Client: Which surface of the target, a Bacteroidota DUF2116 family Zn-ribbon domain-containing protein, does this nanobody cover?

Target: MSNERKCLECGDTLRGRADQKFCGVHCRSSYNNKRLSATNNTIRRINRILRKNQLILSHLNPKGKTTVSKTELNFQGFHFGYQTHVQTTRQGRVYHFIYDQGYSLVDADKVMLVHKQE

Starting nanobody: QVQLQESGGGLVQAGGSLRLSCAASGSDFEIISMDWDRQAPGKQRELVATIFDDGRTDYADSVKGRFTISRDNAKNTVYLQMNSLKPEDTAVYYCNALVRLRGRRFRDYWGQGTQVTVSS

Consultant: A largely helical face rich in positive charge, including R44, R48, R51 and K52, with L55, I56 and H59 further along and F75 and Q76 nearby. Numbering is sequential along each chain, not by an antibody scheme. All structures and binding effects here are computed, not measured.

Client: Binder Y59 grazes target R44, while F106 in CDR3 rests against target I56 and H59 and hydrogen-bonds to Q76 through its backbone. Could Y59H with F106H weaken the interaction?

Consultant: Unlikely; predicted binding stays similar, so we keep the start. The pose changes, with binder H59 making no lasting contact and H106 only brushing target R45, so this says little about the original pose.

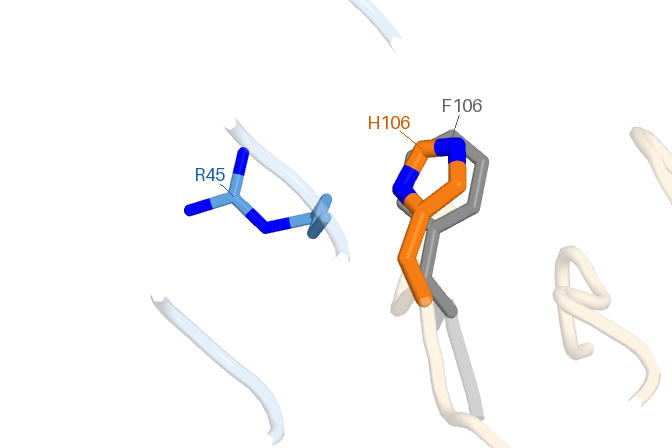
F106H near target R45, with the old binder laid onto the new pose (old side chain gray, new orange, target blue). The close-ups each come from a single predicted structure, whose polar contacts are dashed; the description keeps to bonds found in a majority of the models.

Client: In CDR2, F52 lies against target R51, and R56 puts a like charge nearby. Are F52Y and R56E likely to hurt?

Consultant: No, binding probably stays the same, and neither is kept. Y52 holds the contact, but E56 hardly reaches R51. Binder D58 loses its salt bridge to target R44, perhaps offsetting any relief from repulsion.

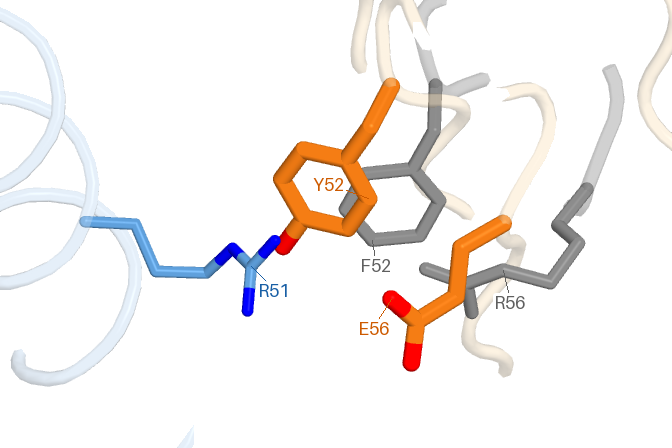
F52Y and R56E beside target R51.

Client: Would R56E be preferred over the running best if paired with R100S, where the CDR3 arginine skims target H59?

Consultant: No, the running best is predicted to bind better. This mutant has no reliable pose, so contacts cannot explain it.

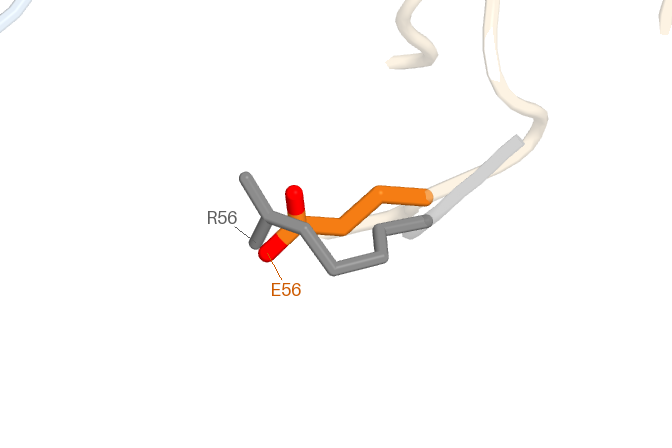
R56E, with the mutant laid onto the earlier pose and no target residue close enough to draw.

Client: M34 in CDR1 has no stable contact. Does M34N improve binding when combined with F52Y, the ring against target R51?

Consultant: Yes, predicted binding goes up, making this the running best. N34 stays out of contact, Y52 still meets R51, and binder N96 loses its hydrogen bond to target K52. The contacts don't explain the gain, and neither mutation can take sole credit.

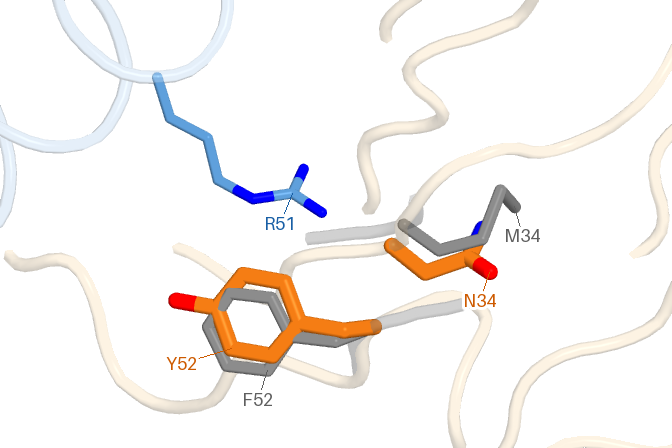
F52Y and M34N, with target R51.

Client: Binder I32 brushes target L55, and D108 forms a salt bridge with target K52. Would I32T with D108T bind better or worse?

Consultant: Neither; predicted binding is about the same, so both are dropped. T32 still brushes L55 and T108 only grazes K52, suggesting that bridge is dispensable here.

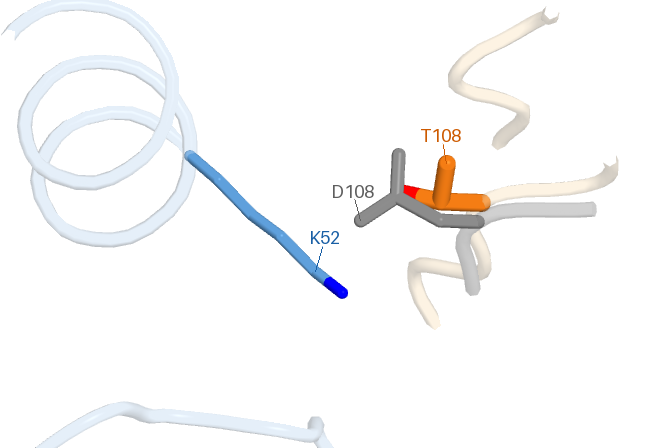
D108T beside target K52.

Client: Binder R100 now lies against target H59 and hydrogen-bonds to it, while R107 skims target F75. Could R100G with R107K weaken the interaction?

Consultant: Yes, it likely weakens it greatly. Neither new residue holds a contact. Glycine leaves no side chain to cover H59 and may loosen the loop.

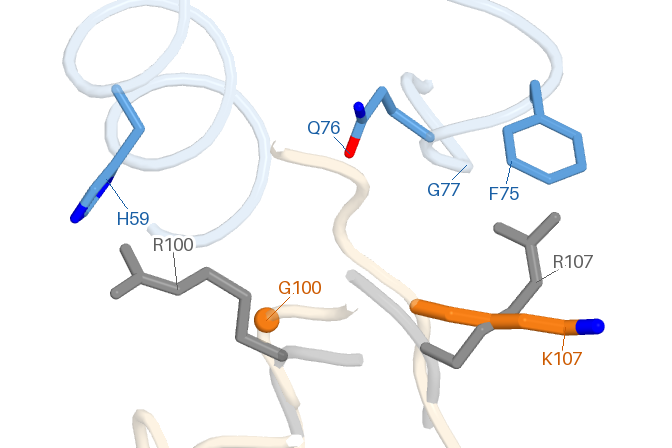
R100G and R107K, with target H59, F75, Q76 and G77.

Client: Binder Y52 leans on target R51, and L98 on target K52. Are Y52D and L98Y likely to hurt?

Consultant: Yes, they likely hurt badly. No trustworthy pose emerges. Losing the ring against R51 may matter, but that is conjecture.

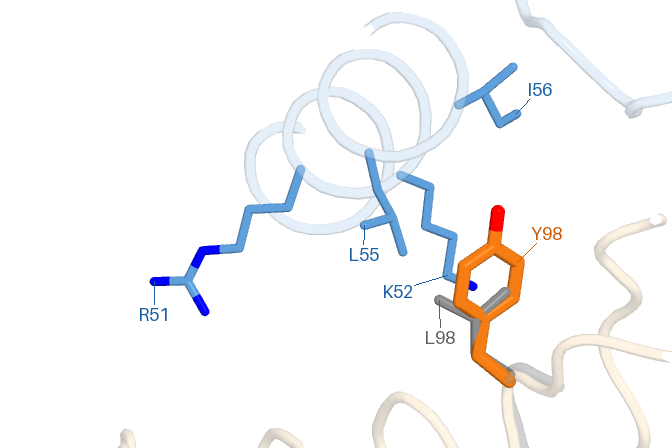
L98Y, with target R51, K52, L55 and I56.

Client: Both L98 and the D108 salt bridge engage target K52. Would L98N with D108E be preferred?

Consultant: No, the running best should bind better. Both replacements scarcely reach K52, although binder R104 gains a hydrogen bond to the backbone of target H59. Since the earlier D108T mutant held up, I suspect the loss of leucine's nonpolar contact.

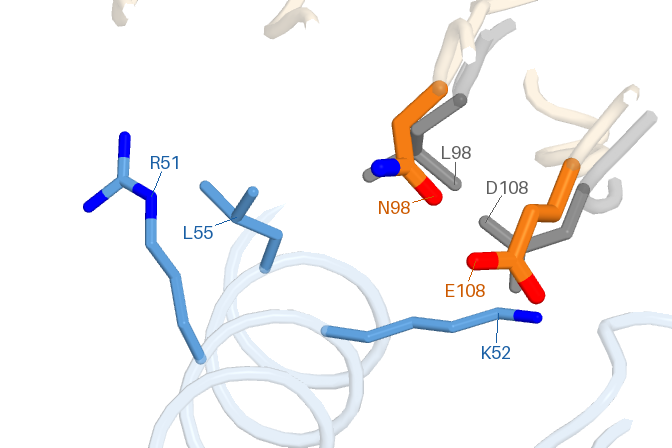
L98N and D108E, with target R51, K52 and L55.

Client: S33 in CDR1 has no lasting contact, and R100 bonds with target H59. Does S33I with R100L improve binding?

Consultant: Yes, predicted binding rises sharply, and this becomes the running best. I33 settles against target R48, and L100 covers H59 without the hydrogen bond. Binder D53 gains a salt bridge to target R51, while the framework gives up D37's bridge to R48 and some contacts with target N41. Nonpolar packing against arginine's hydrocarbon stem and histidine's ring plausibly helps, though the mutations come together.

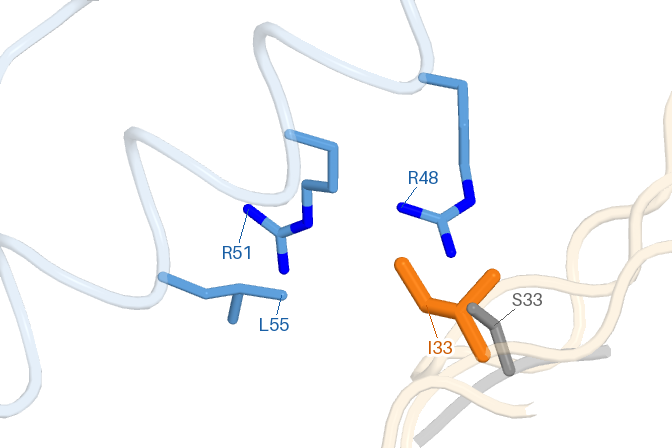
S33I, with target R48, R51 and L55.

Client: Binder Y52 rests against target R51, and D58 against target R44. Would Y52F with D58N bind better or worse?

Consultant: Worse, by prediction. F52 keeps its contact, but N58 only grazes R44. Removing a negative charge beside arginine could be costly, as could losing the hydroxyl.

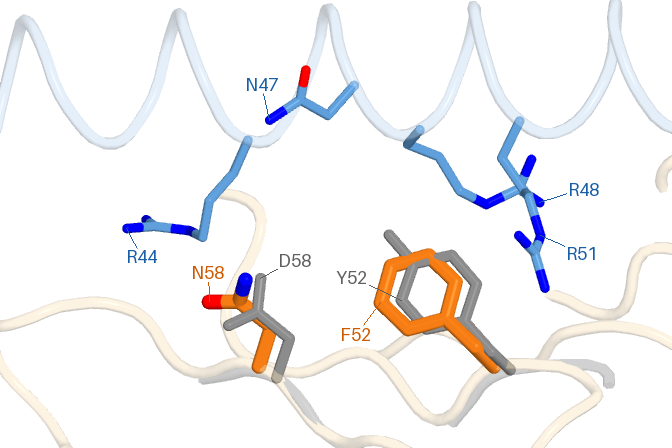
Y52F and D58N, with target R44, N47, R48 and R51.

Client: Binder G103 makes a backbone hydrogen bond to target H59. F106 covers target L55, I56 and H59, its backbone bonding to Q76. Could G103A with F106T weaken the interaction?

Consultant: Yes, it likely does. A103 loses contact. T106 keeps I56 and Q76 and hydrogen-bonds to H59, but leaves L55. Reduced coverage or an altered glycine turn may be responsible.

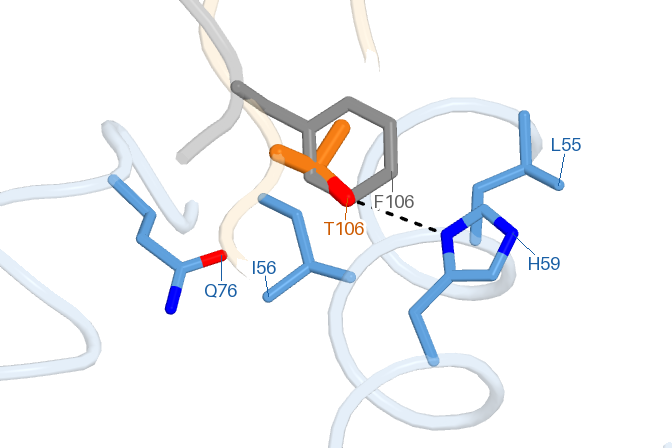
F106T, with target L55, I56, H59 and Q76.

Client: Binder E30 holds no contact, and L98 meets target K52. Are E30I and L98W likely to hurt?

Consultant: No, binding probably stays the same, and the running best stands. I30 remains out of contact, while W98 spreads across target K52, L55 and I56. Binder I33 loses R48 and D37 loses its bridge to target R45, so gains and losses may cancel.

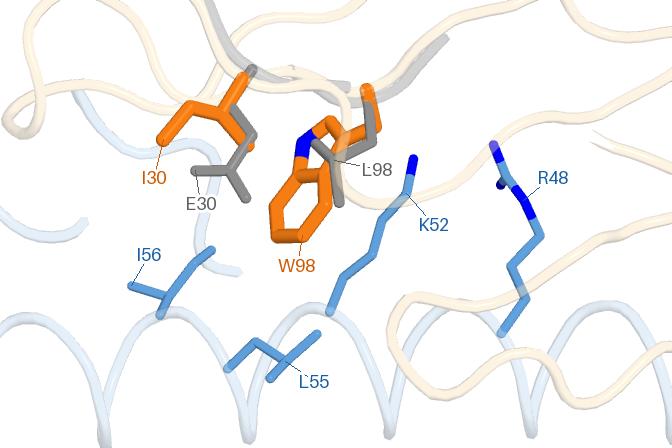
L98W and E30I, with target R48, K52, L55 and I56.

Client: Binder I33 sits against target R48, and L100 against target H59. Would I33Q with L100M be preferred?

Consultant: No, the running best is expected to bind better. M100 keeps H59, but Q33 hydrogen-bonds to target R51 instead of covering R48. The framework regains its earlier contacts with R48 and N41, hinting that isoleucine supports the newer arrangement.

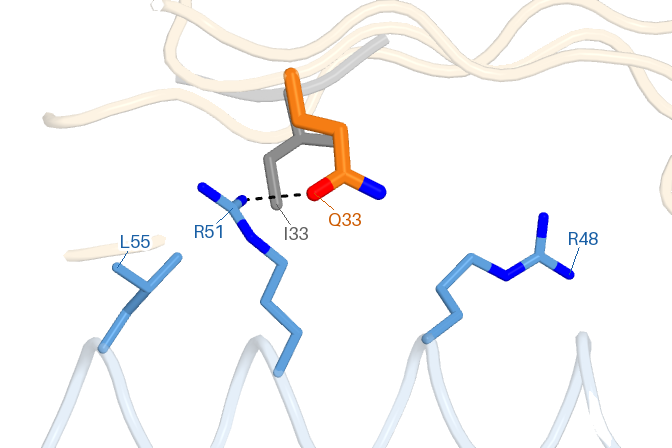
I33Q, with target R48, R51 and L55.

Client: Returning to G103's bond to target H59 and F106's hold on the L55 patch, does G103R with F106S improve binding?

Consultant: No, predicted binding is much worse. R103 makes no lasting contact. S106 bonds to H59 and Q76 but abandons L55 and I56. As with threonine, hydrogen bonds seem a poor substitute for the ring, though the glycine is again replaced too.

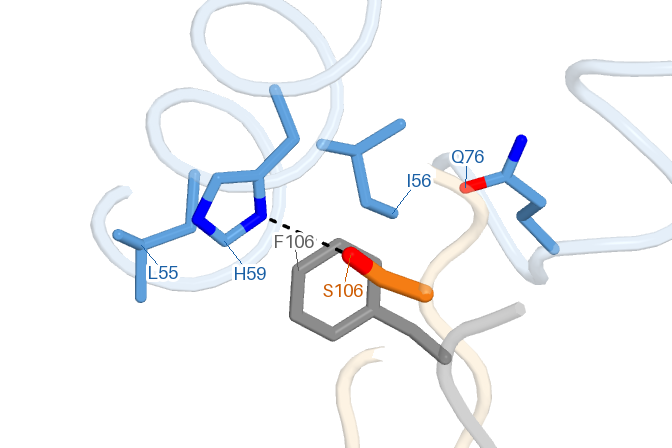
F106S, with target L55, I56, H59 and Q76.

Client: With I33 against target R48 and Y52 against R51, would I33S plus Y52F bind better or worse?

Consultant: Far worse, by prediction. F52 retains R51, S33 merely brushes it, and the earlier framework contacts return. L100 is still present, so it apparently cannot sustain the gain without these two.

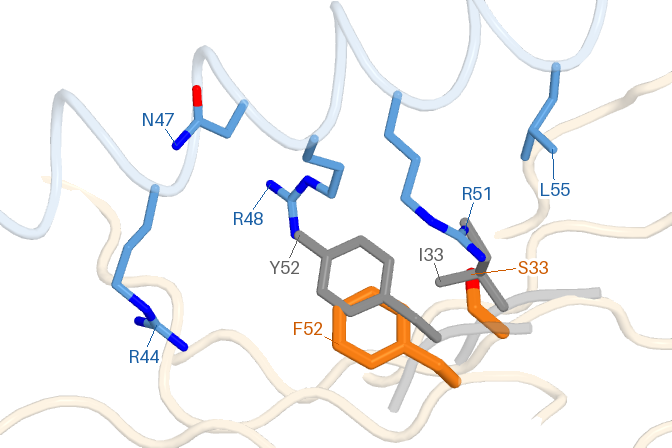
Y52F and I33S, with target R44, N47, R48, R51 and L55.

Client: Could I33V with F106Y weaken the interaction, given I33's contact with target R48 and F106's with L55, I56, H59 and Q76?

Consultant: Yes, it likely weakens it greatly. Y106 keeps all those contacts, but V33 shifts to target R51, and binder D37 swaps target R45 for R48. Valine may be too short, although tyrosine's hydroxyl could also cost something.

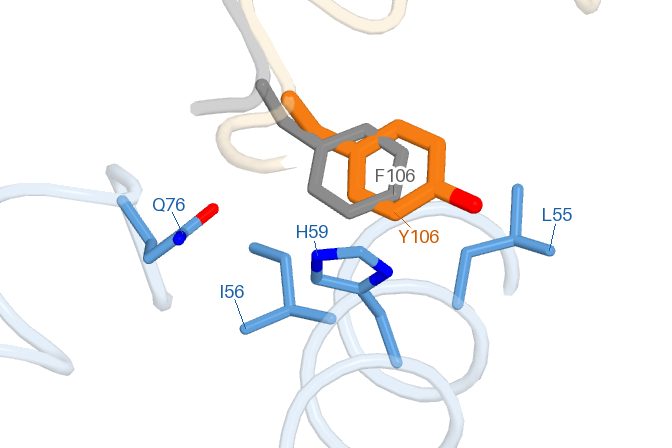
F106Y, with target L55, I56, H59 and Q76.

Client: Which design is best overall?

Consultant: The one carrying S33I, M34N, F52Y and R100L. It is predicted to bind far better than the start, with a confidently modelled interface.

Final nanobody: QVQLQESGGGLVQAGGSLRLSCAASGSDFEIIINDWDRQAPGKQRELVATIYDDGRTDYADSVKGRFTISRDNAKNTVYLQMNSLKPEDTAVYYCNALVLLRGRRFRDYWGQGTQVTVSS

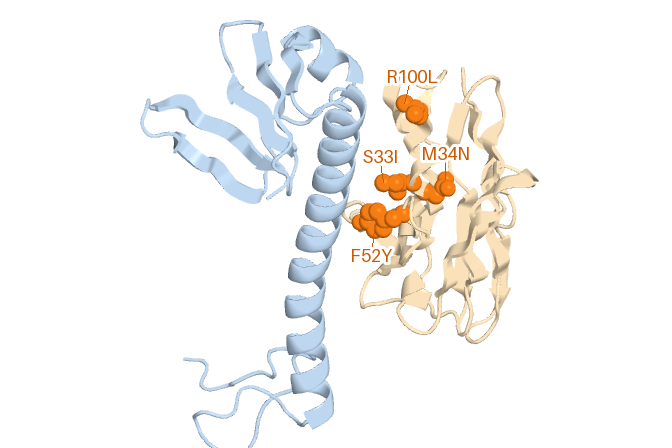
The final complex, with the target pale blue, the binder pale orange and side chains differing from the start as orange spheres.

Client: So what does this target want from a binder?

Consultant: The predictions favor nonpolar packing surrounded by acidic partners for its positive charges. That means isoleucine at binder position 33 against target R48, tyrosine at 52 against R51, and a sizeable nonpolar residue at 98 against K52. In CDR3, they also favor L100 and G103 at target H59, and F106 across L55, I56 and H59. Binder D35, D37, D53 and D58 meet target R48, R45, R51 and R44 respectively, while D108 looks more replaceable.

They argue against smaller or polar residues at 33, tiny ones at 100, and trading away G103 and F106, even for new hydrogen bonds. Every mutant changes two positions, so each single-position preference remains an inference.